Student: The target is a pherophorin domain-containing protein, with this sequence: MLALATASSAWWFPSGASTRDATVDGIDLACPDTSAPFGLACGMKVVATAKASCSDVLEEMHARVDGQADGSWHDPHNRGTYAVQKYGGSFSTSRLTGDGKFTDKQLFTLTRTGSGSCQIQACSRSQVPSGLDAGTNYCNLKMLFCGSHDCAGGRCCKPLKHDFTTAGEQTEKFMQSSVDLGACLKV

The starting minibinder is: GPEKDVKAFLDAYDIAINAFLDGKDFLSEKDKKEFLDQLEKIVKNFKKDYKKNLSKEDIKKLEKVKSLR

In silico complex, binder last:
């Protein structure tokens, strides 16, 4: 009946041909659905390789989300609240903004790339009509898997169970401002 | 219905345009171009799919994205 999902998928691929061609260097990755009309909402795709097993990456992401309840972890961007969801992939979350106004959705797909090596394909989507969002969808993703040594200096991420680095990061944004990891770490 | 779809799109479009206007002075030229390219592509696809339901006023409003370059 409604073709909103089809129209939403087209916004990241300028030719309308294969969704794999234009912007993610031939890597097709899964994103959560958005409830914004016609997909007119901010989004971010991140691909990186963790120097850790996918089991360790997954365990660390769960530990961060679970740690919100007892204060052992908080979202360093602006104290948003993550919740585990079942959108698909290896791990899915929602994130409620600190002011309680907006919920973004995230989907992570983990693929083993060797002993102690895991590719993370991650996508975050805003759920209401939006633009720019100060790069929030990038931070939504990175706060769950960034390591203590992933920053150029100063404040950095605080893993709970597994501290690993990521390499080879590639991003594709939709209607977002650019932001780097350091700019995410505010609180 | 198509009238409801047009209203929903125009409302979402207005939000995106206003977000751009409010934030453009803090964007690099590359980020401004990419935002407008992405928004214009969505507008083009919407106009193609809904042209029978768009008034002349609606079409003029949707052309705003081009004027922001």
């Amino acid at each position: 009946m409604l073709a909103l999902a089809t129209a939403s998928s087209a916004w990241w691929f300028p030719s309308g041909a294969s969704t794999r061609d234009a912007t993610v260097d031939g890597i097709d990755l899964a994103c959560p659905d958005t409830s914004a009309p016609f997909g007119l909402a901010c989004g971010m795709k991140v691909v990186a390789t963790a120097k850790a097993s996918c089991s360790d990456v997954l365990e660390e992401m769960h530990a961060r989300v679970d740690g919100q309840a007892d204060g052992s972890w908080h979202d360093p961007h602006n104290r948003g609240t993550y919740a585990v969801q079942k959108y698909g992939g290896s791990f899915s979350t929602s994130r409620l903004t600190g002011d309680g106004k907006f919920t973004d959705k995230q989907l992570f797909t983990l693929t083993r790339t060797g002993s102690g090596s895991c590719q993370i394909q991650a996508c975050s989507r805003s759920q209401v009509p939006s633009g720019l969002d100060a790069g929030t969808n990038y931070c939504n993703l990175k706060m769950l898997f960034c390591g203590s040594h992933d920053c150029a200096g100063g404040r950095c991420c605080k893993p709970l169970k597994h501290d690993f680095t990521t390499a080879g990061e590639q991003t594709e944004k939709f209607m977002q401002s650019s932001v780097d990891l350091g700019a995410c770490l505010k609180v | 219905g198509p009238e409801k779809d047009v209203k929903a799109f125009l409302d979402a479009y207005d939000i995106a345009i206003n977000a751009f206007l409010d934030g453009k002075d803090f964007l690099s030229e590359k980020d401004k171009k990419e935002f407008l390219d992405q928004l214009e592509k969505i507008v083009k696809n919407f106009k193609k799919d809904y042209k029978k339901n768009l008034s002349k006023e609606d079409i003029k409003k949707l052309e705003k994205v081009k004027s922001l370059r």

Every structure and every effect on binding discussed here is a computed prediction, not a measurement.

What happens in the first round, when the binder gets leucine in place of Ala16, glutamine in place of Ala19 and glutamine in place of Asp49?

Tutor: The trio is predicted to be beneficial and becomes the current lead. Ala16 only grazes the target's Ser130 and Met175, whereas leucine rests against both, plus Leu40 and Pro129. Gln19 meets target Ser130 and hydrogen-bonds to the backbone of Gly131, which alanine merely lies against. The longer side chains may fill unused space, but the binder also shifts, so the credit is hard to assign.

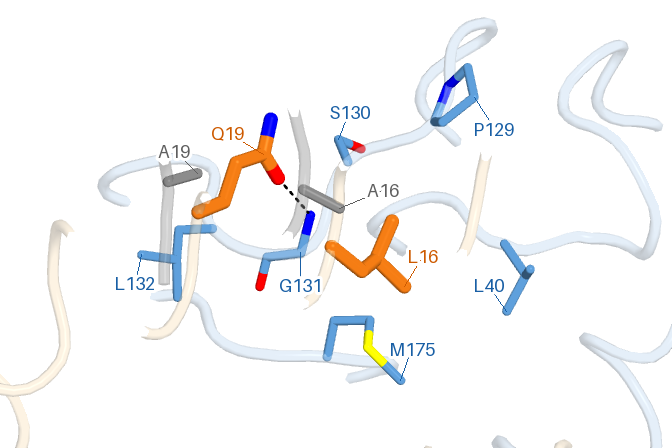
Positions 16 and 19, with the old alanines in gray, the new leucine and glutamine in orange, and target residues including Pro129, Ser130 and Gly131 in blue. The close-ups each come from a single predicted structure, whose polar contacts are dashed; the text follows the consensus of the predictions, so the two can differ.

Student: What about threonine in place of Asn45, with aspartate in place of Gln49?

Tutor: That is predicted to be neutral, and the current lead stays. Neither position holds a lasting contact with the target, before or after. Since restoring Asp49 seems to cost little, the earlier gain probably comes from position 16, 19 or both.

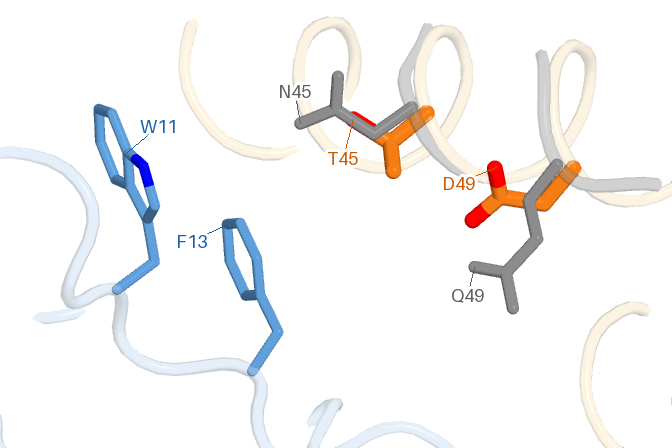
Threonine in place of Asn45 and aspartate in place of Gln49, with target Trp11 and Phe13.

Student: And methionine in place of Lys41, with leucine in place of Asn45?

Tutor: It ranks about the same, so neither mutation is kept. Lys41's salt bridge to target Asp25 disappears, while Leu45 settles against target Trp12 and Met41 brushes it. The new hydrophobic contact may offset the lost charge pair.

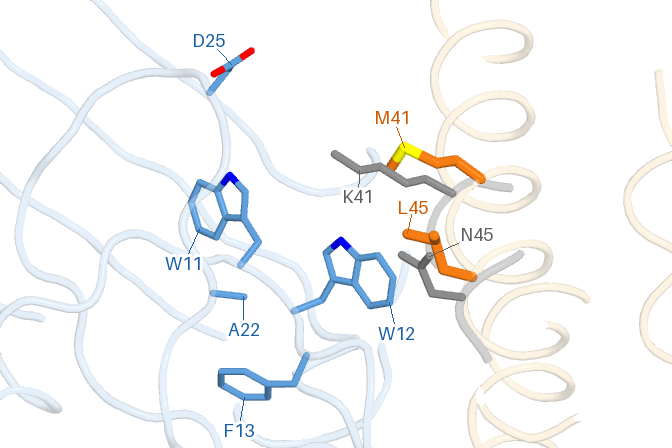
Methionine in place of Lys41 and leucine in place of Asn45, with target Trp12 and Asp25.

Student: How does tyrosine in place of Gln38 fare, alongside valine in place of Asn45?

Tutor: It ranks far worse than the current lead. Gln38 hydrogen-bonds to the target backbone at Lys173 and Met175. Tyrosine still lies against Phe174 and Met175 but loses those bonds, and the binder's Ile42 parts from target Phe174. Val45 reaches target Phe13, evidently without making up the difference.

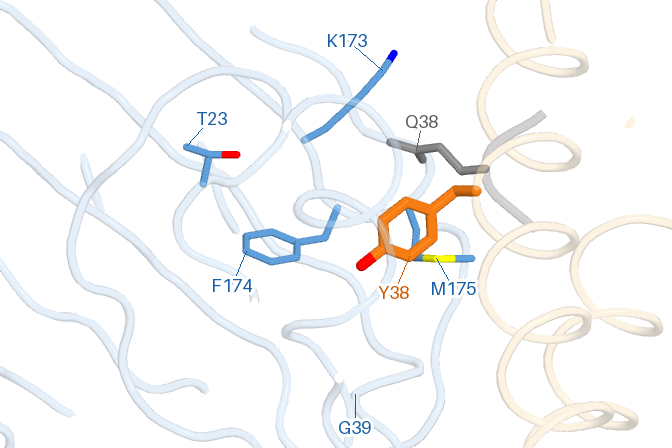
Tyrosine in place of Gln38, with target Lys173, Phe174 and Met175.

Student: Suppose we put leucine in place of Phe20 and asparagine in place of Gln49?

Tutor: The pair is predicted to be deleterious. Either side chain at position 20 only skims target Leu132, and position 49 stays unengaged, so the contacts don't explain this result.

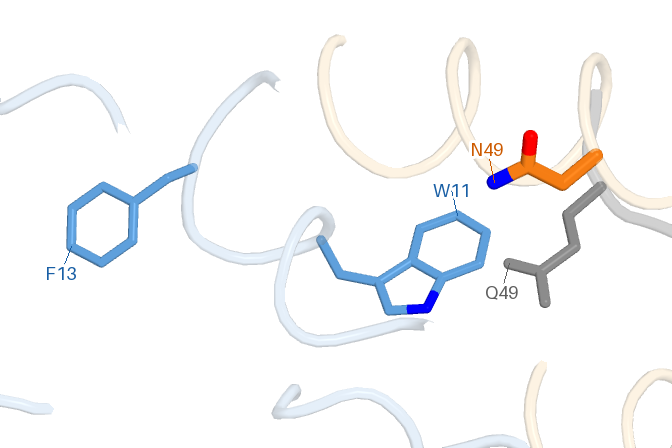
Asparagine in place of Gln49, with target Trp11 and Phe13.

Student: What comes of phenylalanine in place of Ile15 and leucine in place of Glu34?

Tutor: Together they are predicted to destabilize the complex greatly. Phe15 keeps isoleucine's contact with target Pro129. Leu34 touches target Lys173 but, being uncharged, cannot keep glutamate's salt bridge to it. That loss is a plausible cause, though the bulkier ring at 15 may contribute.

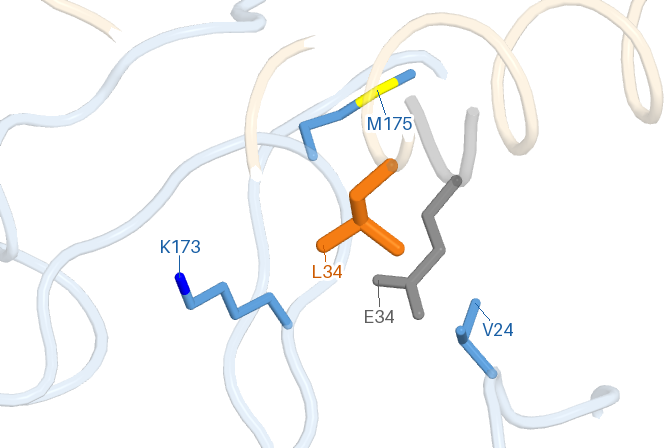
Leucine in place of Glu34, with target Val24, Lys173 and Met175.

Student: And arginine in place of Lys32, with leucine in place of Gln38?

Tutor: This ranks better, and both mutations pass into the current lead. Position 32 has no persistent target contact either way. Leu38 gives up glutamine's backbone hydrogen bonds but stays against target Met175, while the binder's Leu27 and Phe35 pick up target Leu132. So those bonds appear dispensable. Leucine may suit the nonpolar methionine, and the trouble in the tyrosine round may lie in shape or in the accompanying valine.

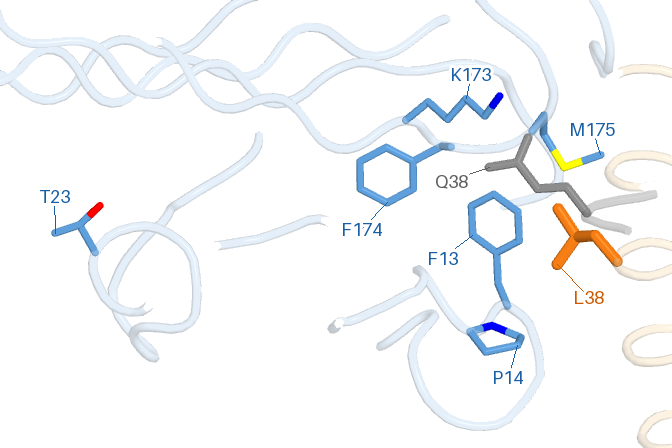
Leucine in place of Gln38, with target Lys173, Phe174 and Met175.

Student: The next round puts lysine in place of Gly23 and proline in place of Ile42. What happens?

Tutor: They are predicted to stabilize the complex, and the current lead takes on both. Lysine's long side chain lies against target Leu132, which glycine hardly reaches. Pro42 keeps isoleucine's contact with target Leu40 but lets go of Trp12 and Phe13. Elsewhere, the binder's Ala12, Leu16 and Asp31 gain target Pro37, Gly131 and Gln176, respectively. Proline usually strains a helix, so it may be reseating the second helix here, or the gain may be lysine's.

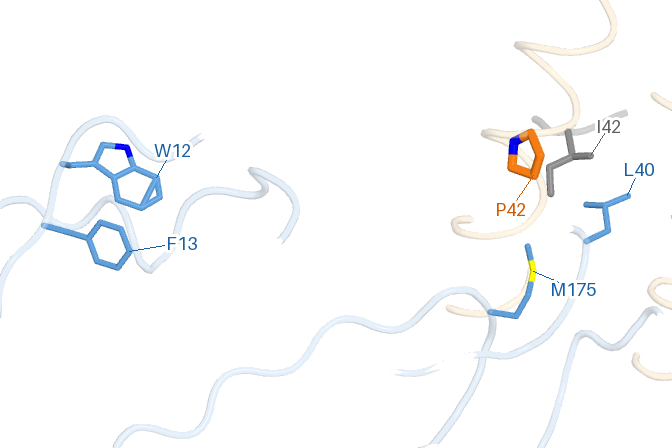
Proline in place of Ile42, with target Trp12, Phe13 and Leu40.

Student: What about histidine in place of Ala12, alanine in place of Leu16 and lysine in place of Leu38?

Tutor: That ranks far worse, with no reliable placement of the binder, so only the old contacts offer clues. Ala12 nestles among target Pro37, Leu40 and Pro129, where histidine may not fit. Alanine at 16 would cover less of the target's Pro129 to Gly131 loop, and Lys38 would bring a charge beside target Met175.

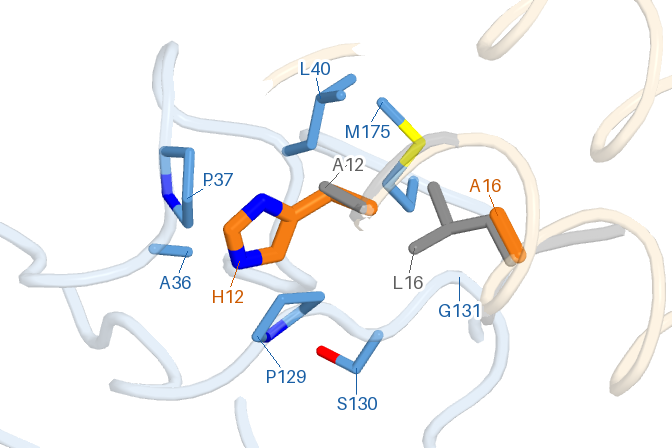
Histidine in place of Ala12 and alanine in place of Leu16, overlaid on the earlier pose, with target Pro37, Leu40 and Pro129.

Student: How about phenylalanine in place of Leu16 and isoleucine in place of Phe46?

Tutor: These are predicted to be strongly deleterious, and the binder's position becomes uncertain. In the current lead, Leu16 fits against target Pro129, Ser130 and Gly131, and Phe46 meets target Phe38. A rigid ring might crowd the first site, while isoleucine removes an aromatic pairing at the second.

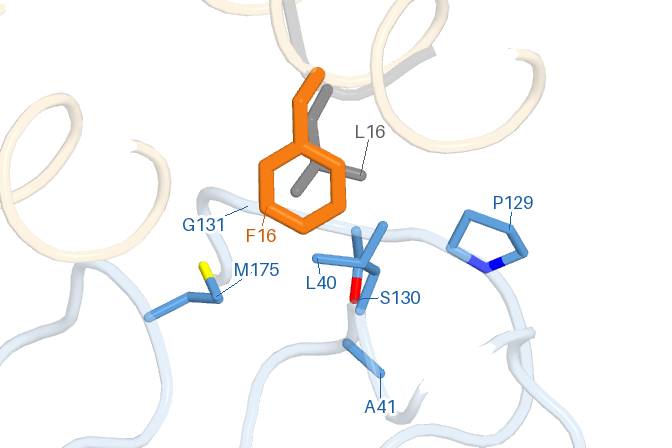
Phenylalanine in place of Leu16, overlaid on the earlier pose, with target Pro129, Ser130 and Gly131.

Student: And aspartate in place of Ala8, with glycine in place of Phe46?

Tutor: The variant ranks worse. Asp8 still touches target Pro37, but sets a charge against a nonpolar ring. Gly46 scarcely reaches target Phe38, which loses the binder's Asp5 and gains Pro42, Asn45 and Gln49. Those may be poor substitutes for an aromatic partner.

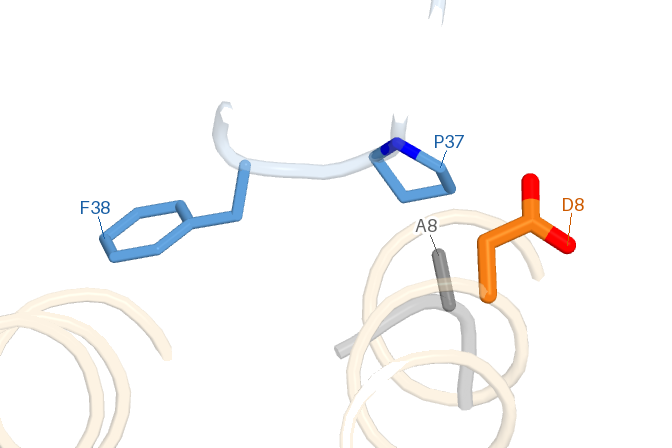
Aspartate in place of Ala8, with target Pro37 and Phe38.

Student: What follows from glutamate in place of Ile15 and arginine in place of Gln19?

Tutor: A large destabilization is predicted, with no trustworthy arrangement of the complex. Ile15 had covered target Pro129, and Gln19 had hydrogen-bonded to the backbone of Pro129 and Gly131. Two charged side chains may be a poor match for this uncharged loop, though their effects can't be separated.

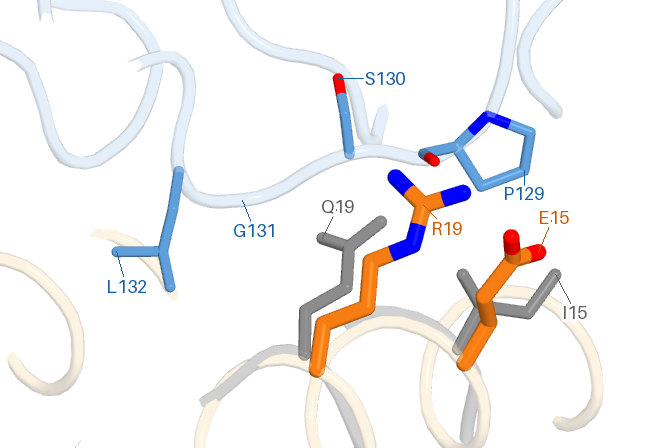
Glutamate in place of Ile15 and arginine in place of Gln19, overlaid on the earlier pose, with target Pro129 through Leu132.

Student: Suppose it is threonine in place of Leu16 and leucine in place of Pro42?

Tutor: That ranks far below the current lead. Thr16 touches target Leu40 and Ser130 but misses Pro129 and Gly131, and Leu42 leaves target Leu40 for Trp12 and Phe13. The binder's Glu34 also loses its hydrogen bond to target Gln176. The binder seems to settle differently, with less hold on the Pro129 loop.

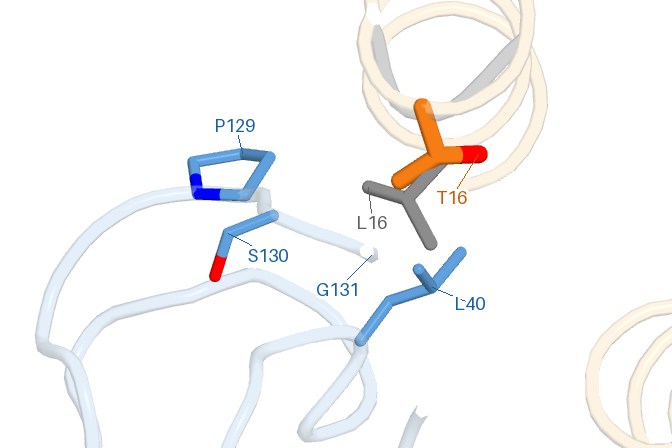
Threonine in place of Leu16, with the old binder overlaid on the new pose, and target Leu40, Pro129 and Ser130.

Student: What about phenylalanine in place of Leu16, with methionine in place of Phe46?

Tutor: It is predicted to be highly deleterious, and no dependable binding geometry emerges. Leucine's fit against the target's Pro129 loop and the aromatic contact with target Phe38 both change, so either could be responsible.

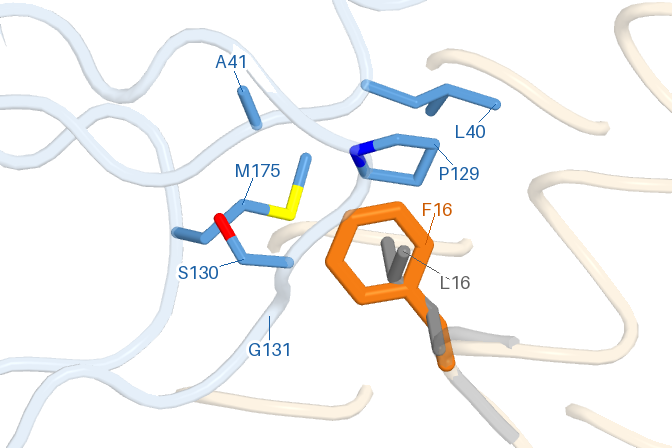
Phenylalanine in place of Leu16, superimposed on the earlier pose, with target Leu40, Pro129 and Met175.

Student: And arginine in place of Phe35, with tyrosine in place of Leu38?

Tutor: This pair ranks much worse. Arg35 stays against target Leu132 and Gln176, even hydrogen-bonding to the latter, but loses Gly131. Tyr38 spreads from target Met175 onto Phe174 and Gln176. Meanwhile the binder's Ala12, Leu16 and Lys23 lose target Leu40, Gly131 and Leu132, respectively. New contacts on one loop apparently come at the expense of the others.

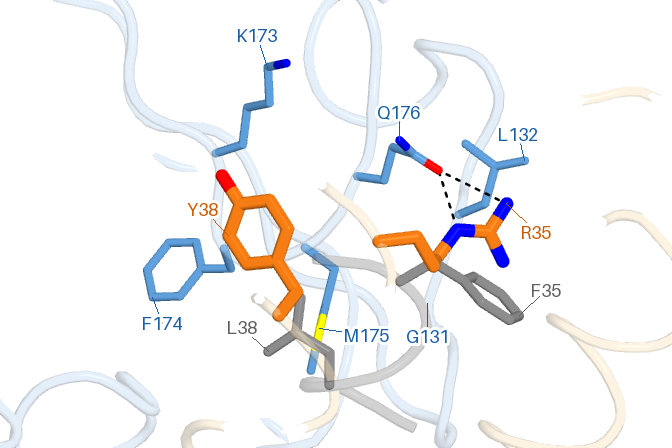
Arginine in place of Phe35 and tyrosine in place of Leu38, with target Leu132, Met175 and Gln176.

Student: How does phenylalanine in place of Leu16 do with glutamate in place of Asp31?

Tutor: It is predicted to destabilize the complex severely, leaving the binder without a credible placement. The longer glutamate might disturb Asp31's hydrogen bond to target Gln176. Still, Phe16 now accompanies the same result with Phe46 intact, which makes the ring at 16 the common suspect.

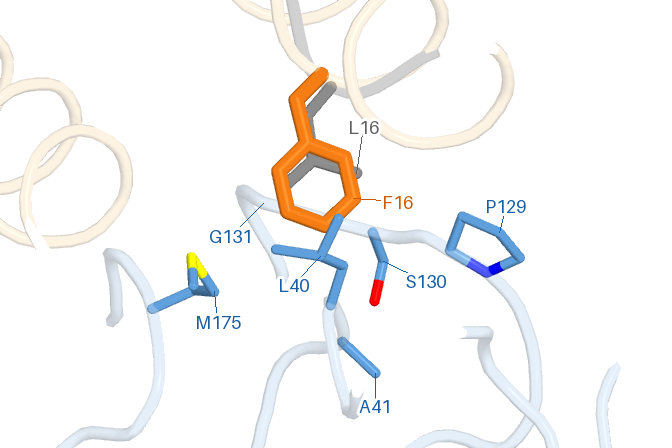
Phenylalanine in place of Leu16, set onto the earlier pose, with target Leu40, Ala41 and Ser130.

Student: What about histidine in place of Leu16, leucine in place of Phe35 and leucine in place of Phe46?

Tutor: The combination ranks far worse, and how it would sit is unresolved. Histidine would put a polar ring against the target's Pro129 loop. The smaller leucines may also fall short of what the phenylalanines cover: target Gly131, Leu132 and Gln176 from position 35, and target Phe38 from position 46.

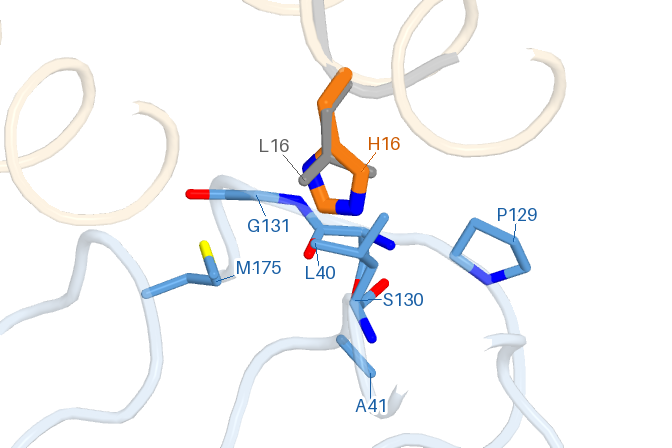
Histidine in place of Leu16, overlaid on the earlier pose, with target Pro129, Ser130 and Gly131.

Student: Which design comes out best overall?

Tutor: The one from the eighth round, which ranks far better than the start and has a confidently predicted interface. It carries Leu16, Gln19 and Gln49 from the first round, Arg32 and Leu38 from the seventh, and Lys23 and Pro42 from the eighth.

Its sequence is: GPEKDVKAFLDAYDILINQFLDKKDFLSEKDRKEFLDLLEKPVKNFKKQYKKNLSKEDIKKLEKVKSLR

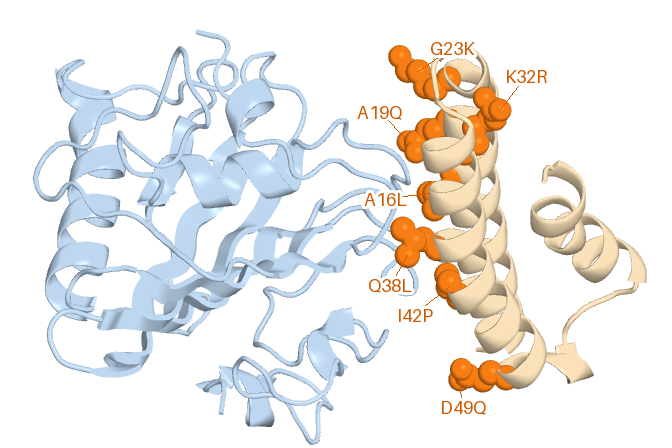
The whole final complex, with the target in pale blue, the binder in pale orange and the side chains that differ from the start as orange spheres.

Student: So what does this target want from a binder?

Tutor: The predictions favor a mostly nonpolar face fitted to three target loops, though mutations come in groups, so each preference is an inference. On the binder's first helix, that means small alanines at 8 and 12 by target Pro37, Phe9 against target Phe38 and Leu40, and aliphatic Ile15 and Leu16 on the Pro129 loop. Gln19 hydrogen-bonds to that loop's backbone, while Lys23 and nearby Leu27 reach target Leu132.

On the second helix, they favor acidic Asp31 and Glu34 for target Gln176 and Lys173, aromatic Phe35 by target Leu132, Leu38 on target Met175, compact Pro42 by target Leu40, and aromatic Phe46 and Tyr50 against target Phe38.

They disfavor rings or threonine at binder position 16, tyrosine at 38, losing the aromatic side chains at 35 and 46 or the salt bridge from 34, and new charges at the nonpolar positions 8, 15, 35 and 38.